# Reading mutations in a nanobody against the protease Prp

The target was the ribosomal processing cysteine protease Prp from Candidatus Faeciplasma, or possibly one domain of it: MIRAEFRVTGSGSYKGFSVKGHSGYAEAGSDIVCASVSSAVMLTVNTATEHFGVKLKLKSSDGDIECGVEEITQMSDKLIDSLRAHLSMVAEEFPGYLKVNISEV

The starting binder was a 117-residue nanobody, numbered sequentially rather than by an antibody scheme: QVQLQESGGGLVQPGGSLRLSCAASGSVSSFFRSGWYRQAPGKQRELVAAIYGDGYTYYADSVKGRFTISRDNAKNTVYLQMNSLKPEDTAVYYCTAEDPDEDYKYWGQGTQVTVSS

Predicted complex (target, then binder):
């Protein structure tokens, strides 16, 4: 199961997110759940940084992704919430393979 | 400009229920994210519940299972149903809304909720 955790501040703004684990849907290279999640994350991060100047710090290792928001803005909130909403839709289509949650930090 | 008007606060006994309403007026297109915050005397303001544009809901651990956030898009109104109220729920409750077309977070003036015997 892939676990996507979206972290919010006490004011409700996104501070970052993490994507960890493996879906177990299919083998690596054929896993459409893993591919869908990775593609959505990279589209969001590239759009945020390249087109909107959002300050993100992305770290990727061993299939896990960690993303921190270095400077919180309304644009960073909107783009990260778009990712959360999209992954929530993927989780509904593939029950048991992806879990999405918001937690306060 | 968006104006938020809370209503439904008041005095209630422990174990009782209240329903807060937050009506939005003015130039409103849609809500990206709406929420309820509360502030007790001498404490920091805390997020209680949120409802997102796609209908995803978030609740603070302290209110899970007792509070329910909902939205009526036709009325531009967000509700907080508060059940099994406890004295520690006593606070001023503020609604918020964020328009996806604007870079503002709107706040209501607050409504007092008091839970005591």
């Amino acid at each position: 199961m892939i676990r996507a955790e979206f972290r919010v501040t006490g004011s409700g703004s996104y501070k970052g997110f993490s994507v960890k684990g493996h879906s177990g849907y299919a083998e690596a290279g054929s896993d459409i759940v893993c591919a869908s999640v990775s593609s959505a994350v990279m589209l969001t991060v590239n759009t945020a940084t390249e087109h909107f100047g959002v300050k993100l710090k992305l770290k990727s290792s061993d299939g896990d992704i960690e993303c921190g928001v270095e400077e919180i803005t309304q644009m960073s909130d909107k783009l990260i919430d778009s990712l959360r909403a999209h992954l929530s839709m993927v989780a509904e289509e593939f029950p048991g393979y992806l879990k999405v949650n918001i937690s306060e930090v | 400009q968006v104006q938020l008007q809370e209503s439904g606060g008041g005095l209630v006994q422990p174990g009782g229920s209240l329903r807060l309403s937050c009506a939005a007026s003015g130039s409103v297109s849609s809500f990206f994210r709406s929420g309820w915050y509360r502030q007790a005397p001498g404490k920091q303001r805390e997020l209680v519940a949120a409802i997102y544009g796609d209908g995803y809901t978030y609740y603070a651990d302290s209110v899970k299972g007792r509070f329910t956030i909902s939205r009526d898009n036709a009325k531009n109104t967000v509700y907080l149903q508060m059940n099994s109220l406890k004295p520690e729920d006593t606070a001023v409750y503020y609604c918020t809304a964020e328009d996806p077309d604007e870079d503002y977070k709107y706040w209501g003036q607050g409504t007092q909720v008091t839970v005591s015997s």

The site combined a helical face of the target (Q74, D77, K78, D81, R84), a loop around S11 and a strand carrying I102. The binder's CDR1 met target D77, K78 and D81, its CDR2 covered target D81, R84 and I102, and its CDR3 gathered around target K78.

Every structure and effect described here was predicted, and none was measured. Each mutant was made from, and compared with, the parent sequence, meaning the best design up to that point.

## 1. F32L and P100A

The predicted effect of F32L with P100A was negative. In the parent sequence, F32 of CDR1 rested against target K78 and D81, and the backbone of P100 in CDR3 hydrogen-bonded to target K78. The mutant could not be placed reliably on the target. Leucine lacks a flat ring and alanine loosens a backbone that proline restrains, so either may have contributed.

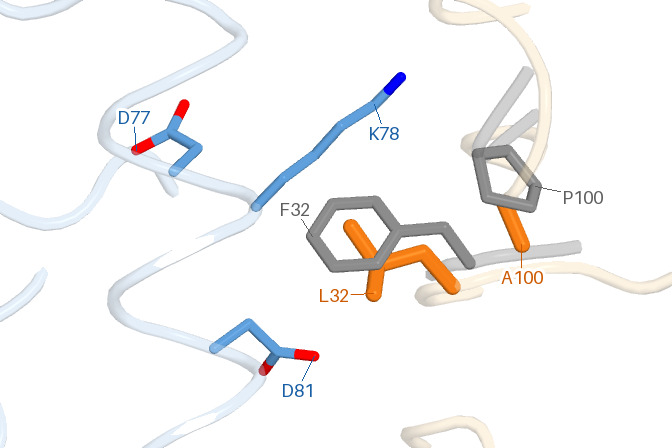
F32L and P100A near target D77, K78 and D81, with old side chains gray, new ones orange and target residues blue. These views use one predicted model apiece and draw its polar contacts as dashes; the text goes by what most predictions agree on, which may be fewer bonds.

## 2. F32Y, Y56R and D103L

Together, F32Y, Y56R and D103L were expected to hurt. The mutant's position was uncertain, but the chemistry suggested two problems. Leucine could not keep the salt bridge from D103 in CDR3 to target K78, and arginine put a positive charge where Y56 in CDR2 had lain against target R84 and I102.

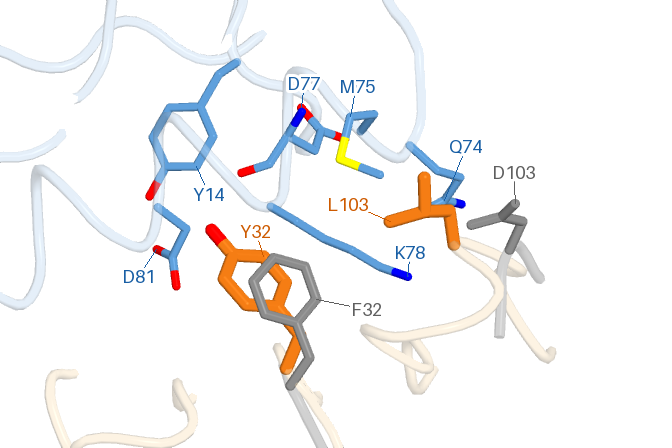
D103L and F32Y, laid onto the parent's pose, near target Q74, D77, K78 and D81.

## 3. D54I, E102D and D103R

Combining D54I, E102D and D103R had a negative predicted effect. Binder D54 and D103 had formed salt bridges with target R84 and K78, respectively, and the backbone of binder E102 had bonded to that same lysine. No dependable complex emerged, plausibly because one acid became hydrophobic and another reversed its charge.

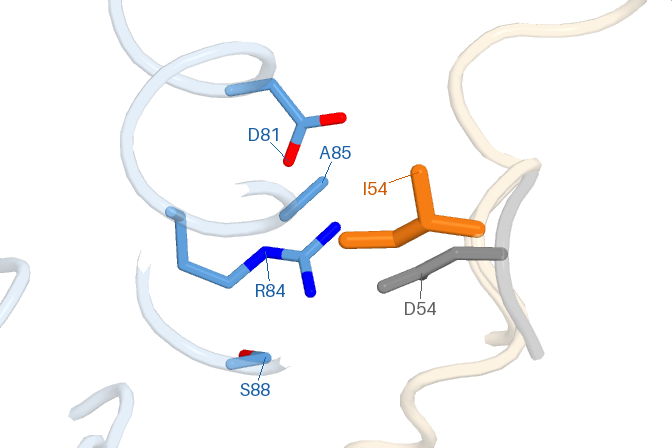
D54I, laid onto the parent's pose, near target D81, R84 and A85.

## 4. Y58Q

Y58Q alone was expected to hurt. This CDR2 tyrosine had leaned on target I102, and with glutamine there the binding mode became uncertain. A flexible, polar side chain was probably a poor substitute for a ring against a hydrophobic strand residue.

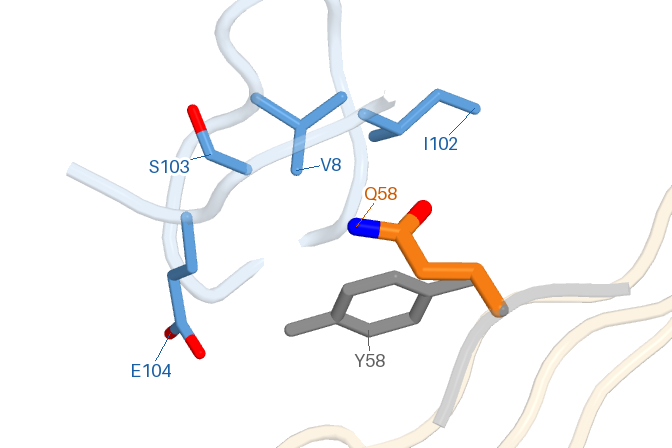
Y58Q, laid onto the parent's pose, near target V8, I102 and E104.

## 5. F32N, E102L and K105E

For F32N, E102L and K105E, the predicted effect was negative. Asparagine removed the ring beside target K78 and D81, while the other mutations changed CDR3 residues that had hydrogen-bonded to target K78 and the backbone of target S11. Without a trustworthy model of the complex, their contributions could not be separated.

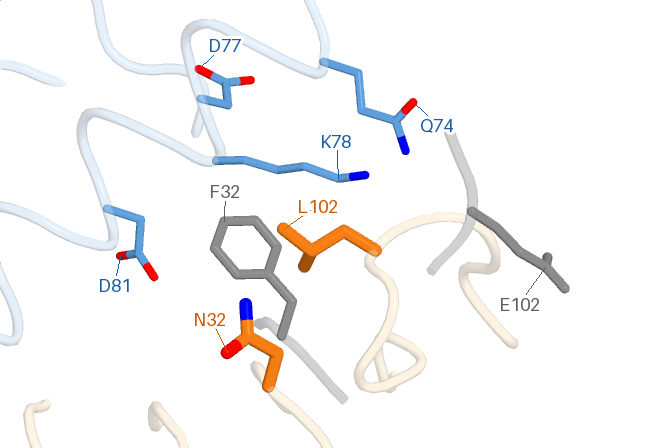
F32N and E102L near target Q74, D77, K78 and D81.

## 6. R33L and D99T

R33L paired with D99T was expected to hurt. In CDR1, R33 had formed a salt bridge with target D77, whereas D99 in CDR3 only grazed target K78. The mutant found no convincing placement. Leaving the target's aspartate without its positive partner seemed the likelier cause, though R33L was not tried alone.

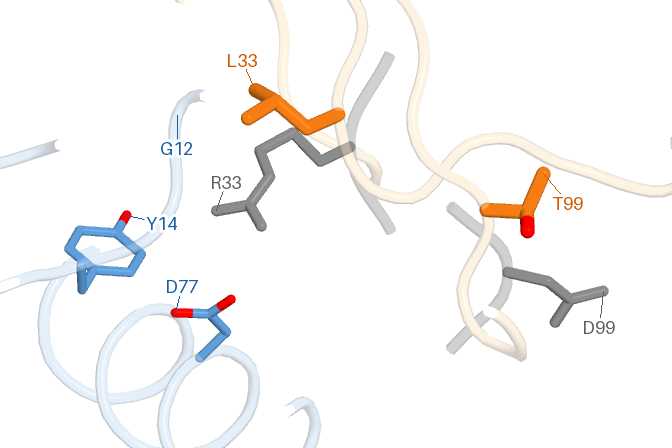
R33L and D99T with target G12, Y14 and D77.

## 7. Y56V, D103S and Y104R

The mutant carrying Y56V, D103S and Y104R had a negative predicted effect, and its orientation was unresolved. Valine offered less surface to target R84 and I102, and serine gave up the charge pairing with target K78. Binder Y104 had only brushed target Q74. The starting design remained the parent sequence.

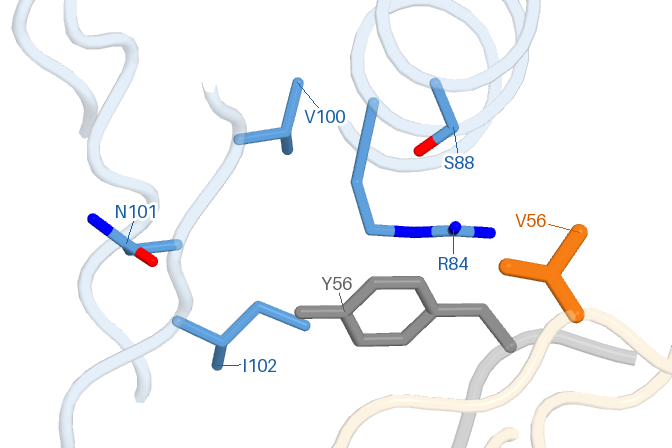
Y56V near target R84, V100 and I102.

## 8. D99F

D99F was expected to help greatly. Where the aspartate had hardly reached target K78, the backbone of F99 now hydrogen-bonded to it, and binder Y58 gained contact with target S103.

The new ring itself lay away from the target, so the contacts did not fully explain so large a gain. Phenylalanine may have settled CDR3 into a shape that presented its backbone to the lysine. D99F was carried forward.

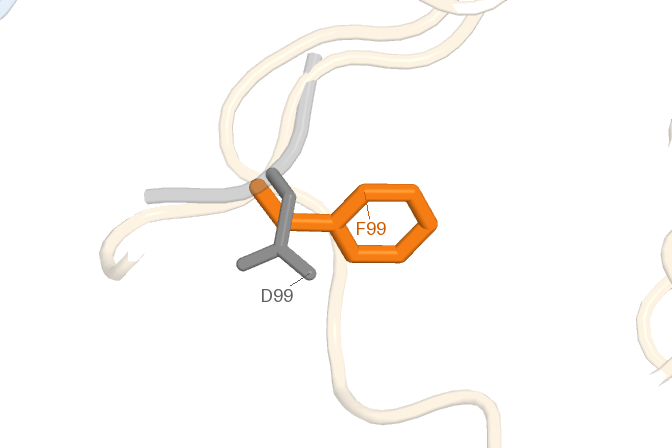
D99F, with no target residue close enough to be drawn.

## 9. Y56F, E98D and K105A

Adding Y56F, E98D and K105A gave a strongly negative predicted effect, with no reliable binding mode. In the new parent sequence, Y56 lay against target R84 and I102 and hydrogen-bonded to the latter's backbone, a bond phenylalanine could not supply. Binder E98 had no consistent contact and K105 only skimmed target S11 and Q74, but both could have influenced the shape of CDR3. The cause remained open.

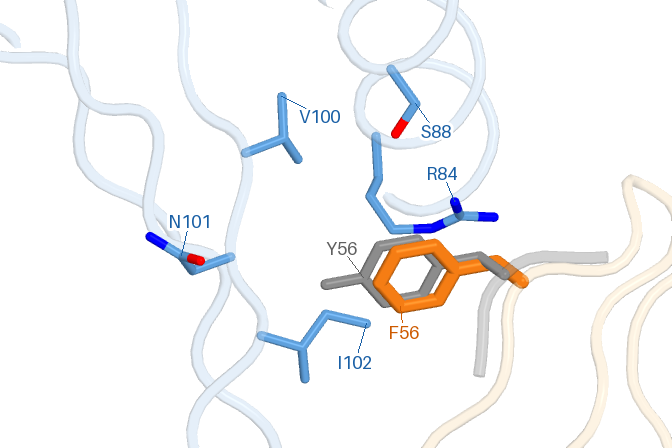
Y56F near target R84, V100 and I102.

## 10. Y56L

On its own, Y56L was expected to hurt badly. Leucine removed both the ring that met target R84 and I102 and the hydroxyl available to the target's backbone, and the complex was no longer well defined. Hydrophobicity alone was apparently insufficient here. A flat ring may fit better between arginine and isoleucine.

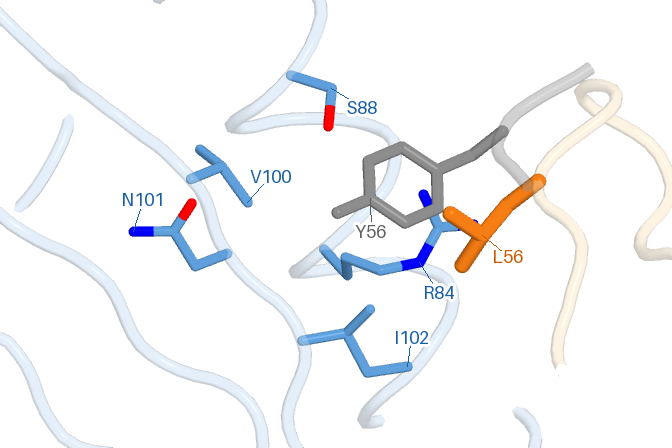
Y56L near target R84, V100 and I102.

## 11. F32K, Y52W and P100Q

The predicted effect of F32K, Y52W and P100Q was strongly negative, and the binder's placement was doubtful. Y52 in CDR2 had nestled among target Y14, D81, R84 and I102, where tryptophan may have been too bulky. Lysine at binder position 32 might have suited target D77 and D81, but it also faced target K78. Glutamine replaced a proline whose backbone had bonded to that lysine.

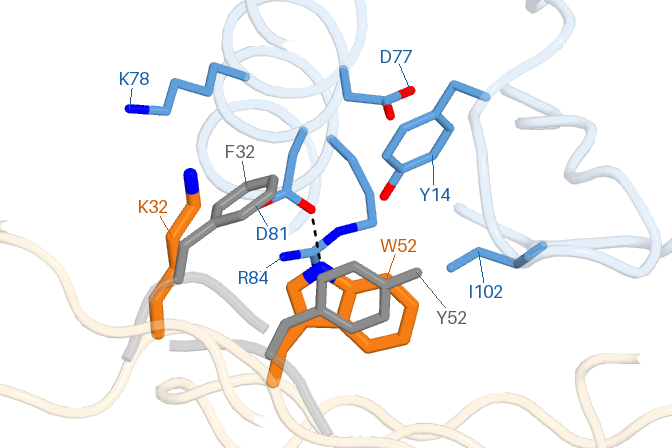
Y52W and F32K near target Y14, D77, K78, D81, R84 and I102.

## 12. D54M, D103T and Y104L

D54M, D103T and Y104L were expected to hurt considerably. The acids that had paired with target R84 and K78 were both removed, and binder residues 103 and 104 had also made backbone hydrogen bonds to target Q74. Lost charge pairing or a reshaped CDR3 could explain the result, but the mutant's geometry was too uncertain to tell.

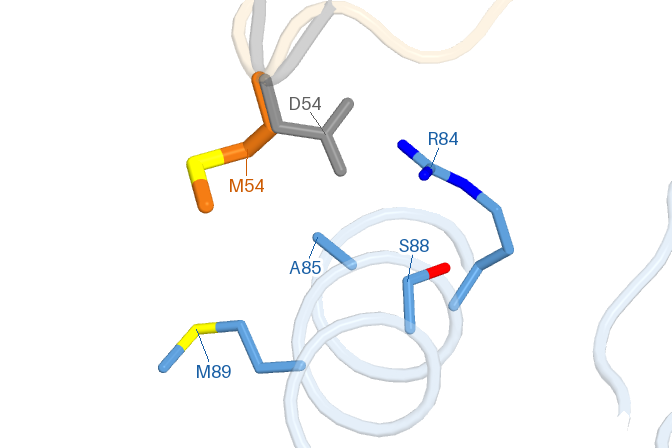
D54M, laid onto the parent's pose, near target R84, A85 and S88.

## 13. Y56F, P100Y and K105R

With Y56F, P100Y and K105R, the predicted effect was positive. Binder F56 lost the tyrosine's hydrogen bond but still met target R84 and I102 and added target V100. Binder Y100 kept the backbone bond to target K78 and also lay against it, as a ring can along a lysine's hydrocarbon stem. Binder R105 turned a marginal contact into a hydrogen bond with the backbone of target S11. Framework L47 lost its backbone bond to target G10.

All three mutations were carried forward, though none could be credited alone. Since Y56F had also appeared in mutant 9, its companions evidently mattered.

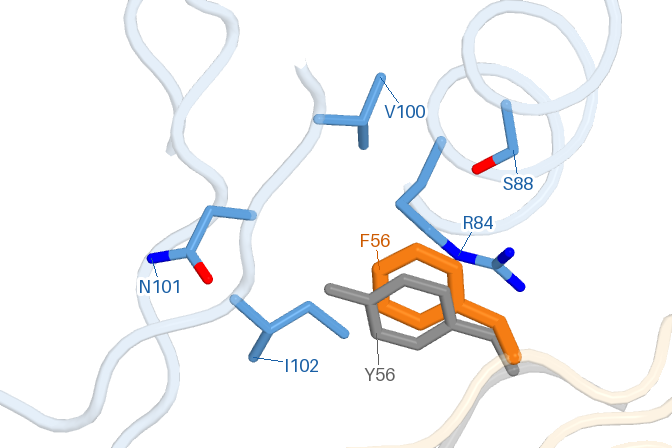
Y56F beside target R84, V100 and I102.

## 14. F32Y, Y52G and Y58R

F32Y, Y52G and Y58R had a strongly negative predicted effect and yielded no credible complex. Glycine removed the whole side chain that had met target D81, R84 and I102, while F32Y added a hydroxyl close to the helix. Arginine could in principle have paired with target E104, to which Y58 hydrogen-bonded, but it sacrificed the ring against target I102.

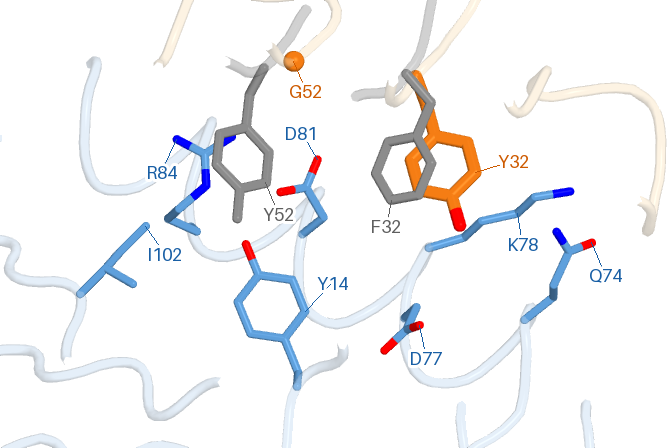
F32Y and Y52G near target Y14, D77, K78, D81, R84 and I102.

## 15. F32R, D54Y and R105I

A large negative effect was predicted for F32R, D54Y and R105I. Arginine brought positive charge next to target K78, tyrosine ended the salt bridge with target R84, and isoleucine had no side-chain donor for the backbone of target S11. Any of these might have mattered, as the binder's position could not be established.

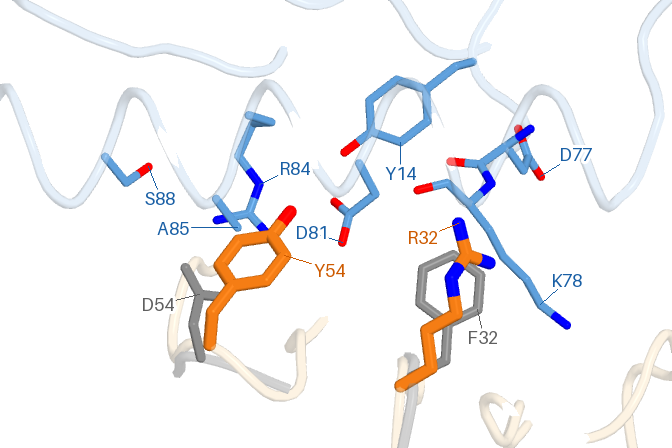
D54Y and F32R, laid onto the parent's pose, near target D77, K78, D81 and R84.

## 16. D103F

The single mutation D103F was expected to hurt severely. The aspartate had formed a salt bridge with target K78 and a backbone hydrogen bond with target Q74. Phenylalanine lost both and rested against target Q74 and M75, while binder Y104 gained a backbone bond to target Q74. The new contacts apparently could not replace the charge pair, consistent with the poorer showing of every mutant that had removed this acid.

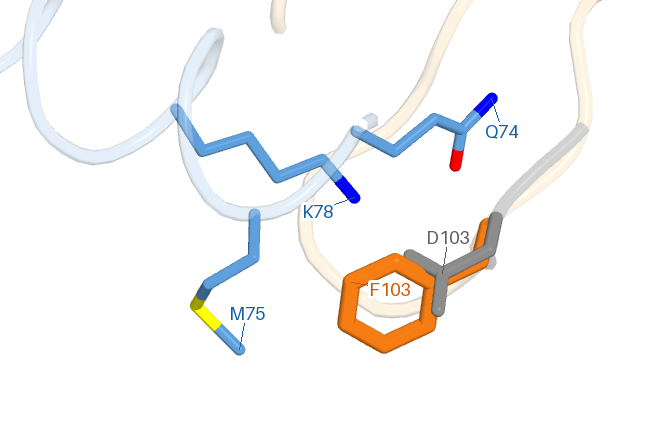
D103F near target Q74, M75 and K78.

## 17. F56K, Y58F and Y104H

F56K with Y58F and Y104H was expected to hurt. Binder K56 still reached target R84 and I102 but lost target V100, and binder Y52 lost contact with target R84. Binder F58 gave up its hydrogen bond to target E104 while spreading over target V8, I102, S103 and E104. Binder H104 remained peripheral. Placing a lysine beside the target's arginine was a plausible cause of the decline.

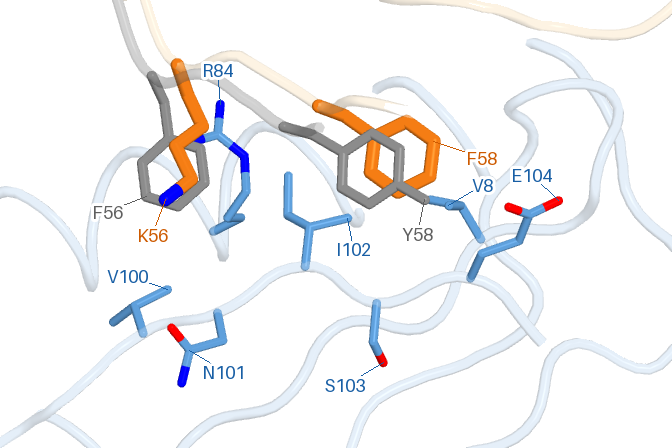
F56K and Y58F near target V8, R84, V100, I102 and E104.

## 18. F56Y, Y100E and Y104R

The predicted effect of F56Y, Y100E and Y104R was negative. The restored Y56 lost contact with target V100, and binder R104 stayed at the fringe of target Q74. Binder E100 kept the backbone bond to target K78 but no longer lay against it and formed no salt bridge. An opposite charge nearby thus did not guarantee pairing, and the lost packing may have been the cost.

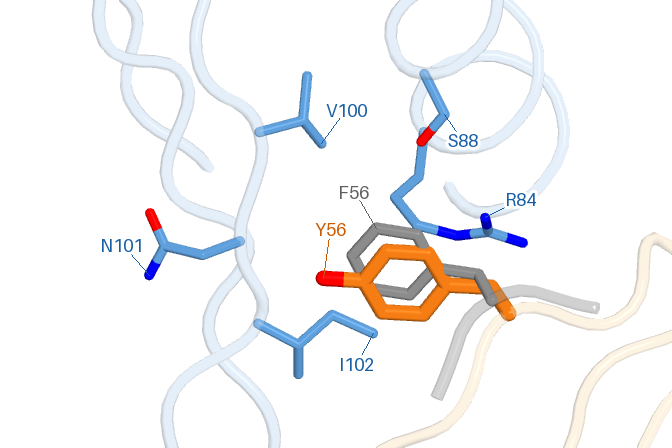
F56Y near target R84, V100 and I102.

## 19. D54S and Y58F

D54S together with Y58F was expected to help. Serine exchanged the salt bridge with target R84 for hydrogen bonds to target D81 and R84. Being small and neutral, it may have suited a spot between opposite charges. Binder F58 left target I102 and lost its hydrogen bond to target E104, lying instead against target V8, G10, S11, G12 and E104.

The binder also shifted. Its F32 traded target D81 for Q74, R33 gained packing against target D77, and L47 reached target S11, while R33 and Y37 lost hydrogen bonds to the target loop's backbone. Both mutations were kept, and the gain could not be assigned to either alone.

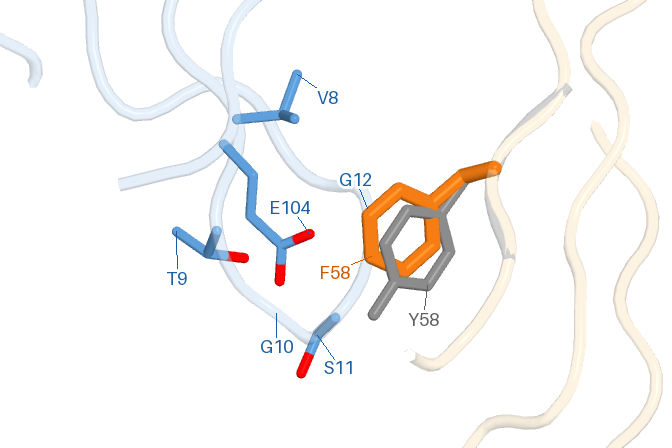
Y58F, with the old binder laid onto the new pose, near target V8, G10, S11, G12 and E104.

## The resulting design

Mutant 19 was the best overall, carrying D54S, Y56F, Y58F, D99F, P100Y and K105R. It was predicted to be far better than the start, with a confidently modelled interface.

Final sequence: QVQLQESGGGLVQPGGSLRLSCAASGSVSSFFRSGWYRQAPGKQRELVAAIYGSGFTFYADSVKGRFTISRDNAKNTVYLQMNSLKPEDTAVYYCTAEFYDEDYRYWGQGTQVTVSS

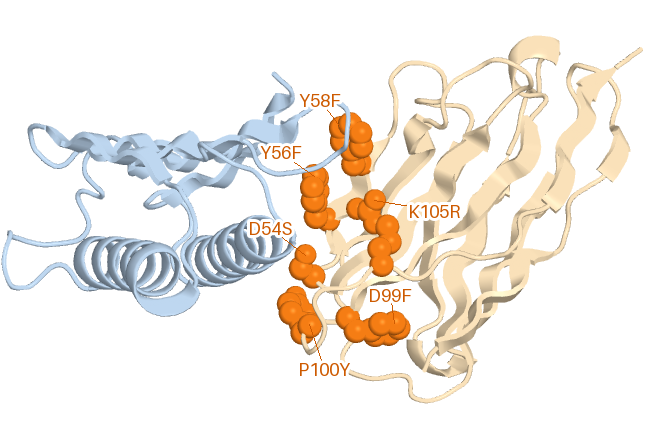
The final complex, with the target pale blue, the binder pale orange and side chains that differ from the start as orange spheres.

## What the predictions favored for this target

On the target's helix, the predictions favored a CDR3 that offered backbone hydrogen bonds to K78, from binder F99, Y100 and E102, and to Q74, from binder Y104. The rings of binder F32 and Y100 flanked the lysine, and binder R33 paired with target D77. Aspartate was favored at binder position 103, although its salt bridge was not among the final contacts.

Toward the target's strands and loop, they favored CDR2 aromatics: binder Y52 against target Y14 and D81, F56 against target V8, Y14 and I102, and F58 against target V8 and the G10–G12 loop. A small polar residue at binder position 54 served both target D81 and R84. Framework K64 paired with target E104, though binder D61 brought a like charge close to it.

The clearest changes to avoid, each tried alone, were leucine at binder position 56, glutamine at 58 and phenylalanine at 103. Combined mutations gave weaker warnings against replacing binder F32, R33 or Y52, putting bulky hydrophobic residues at 54, or placing positive charge at 56 near target R84.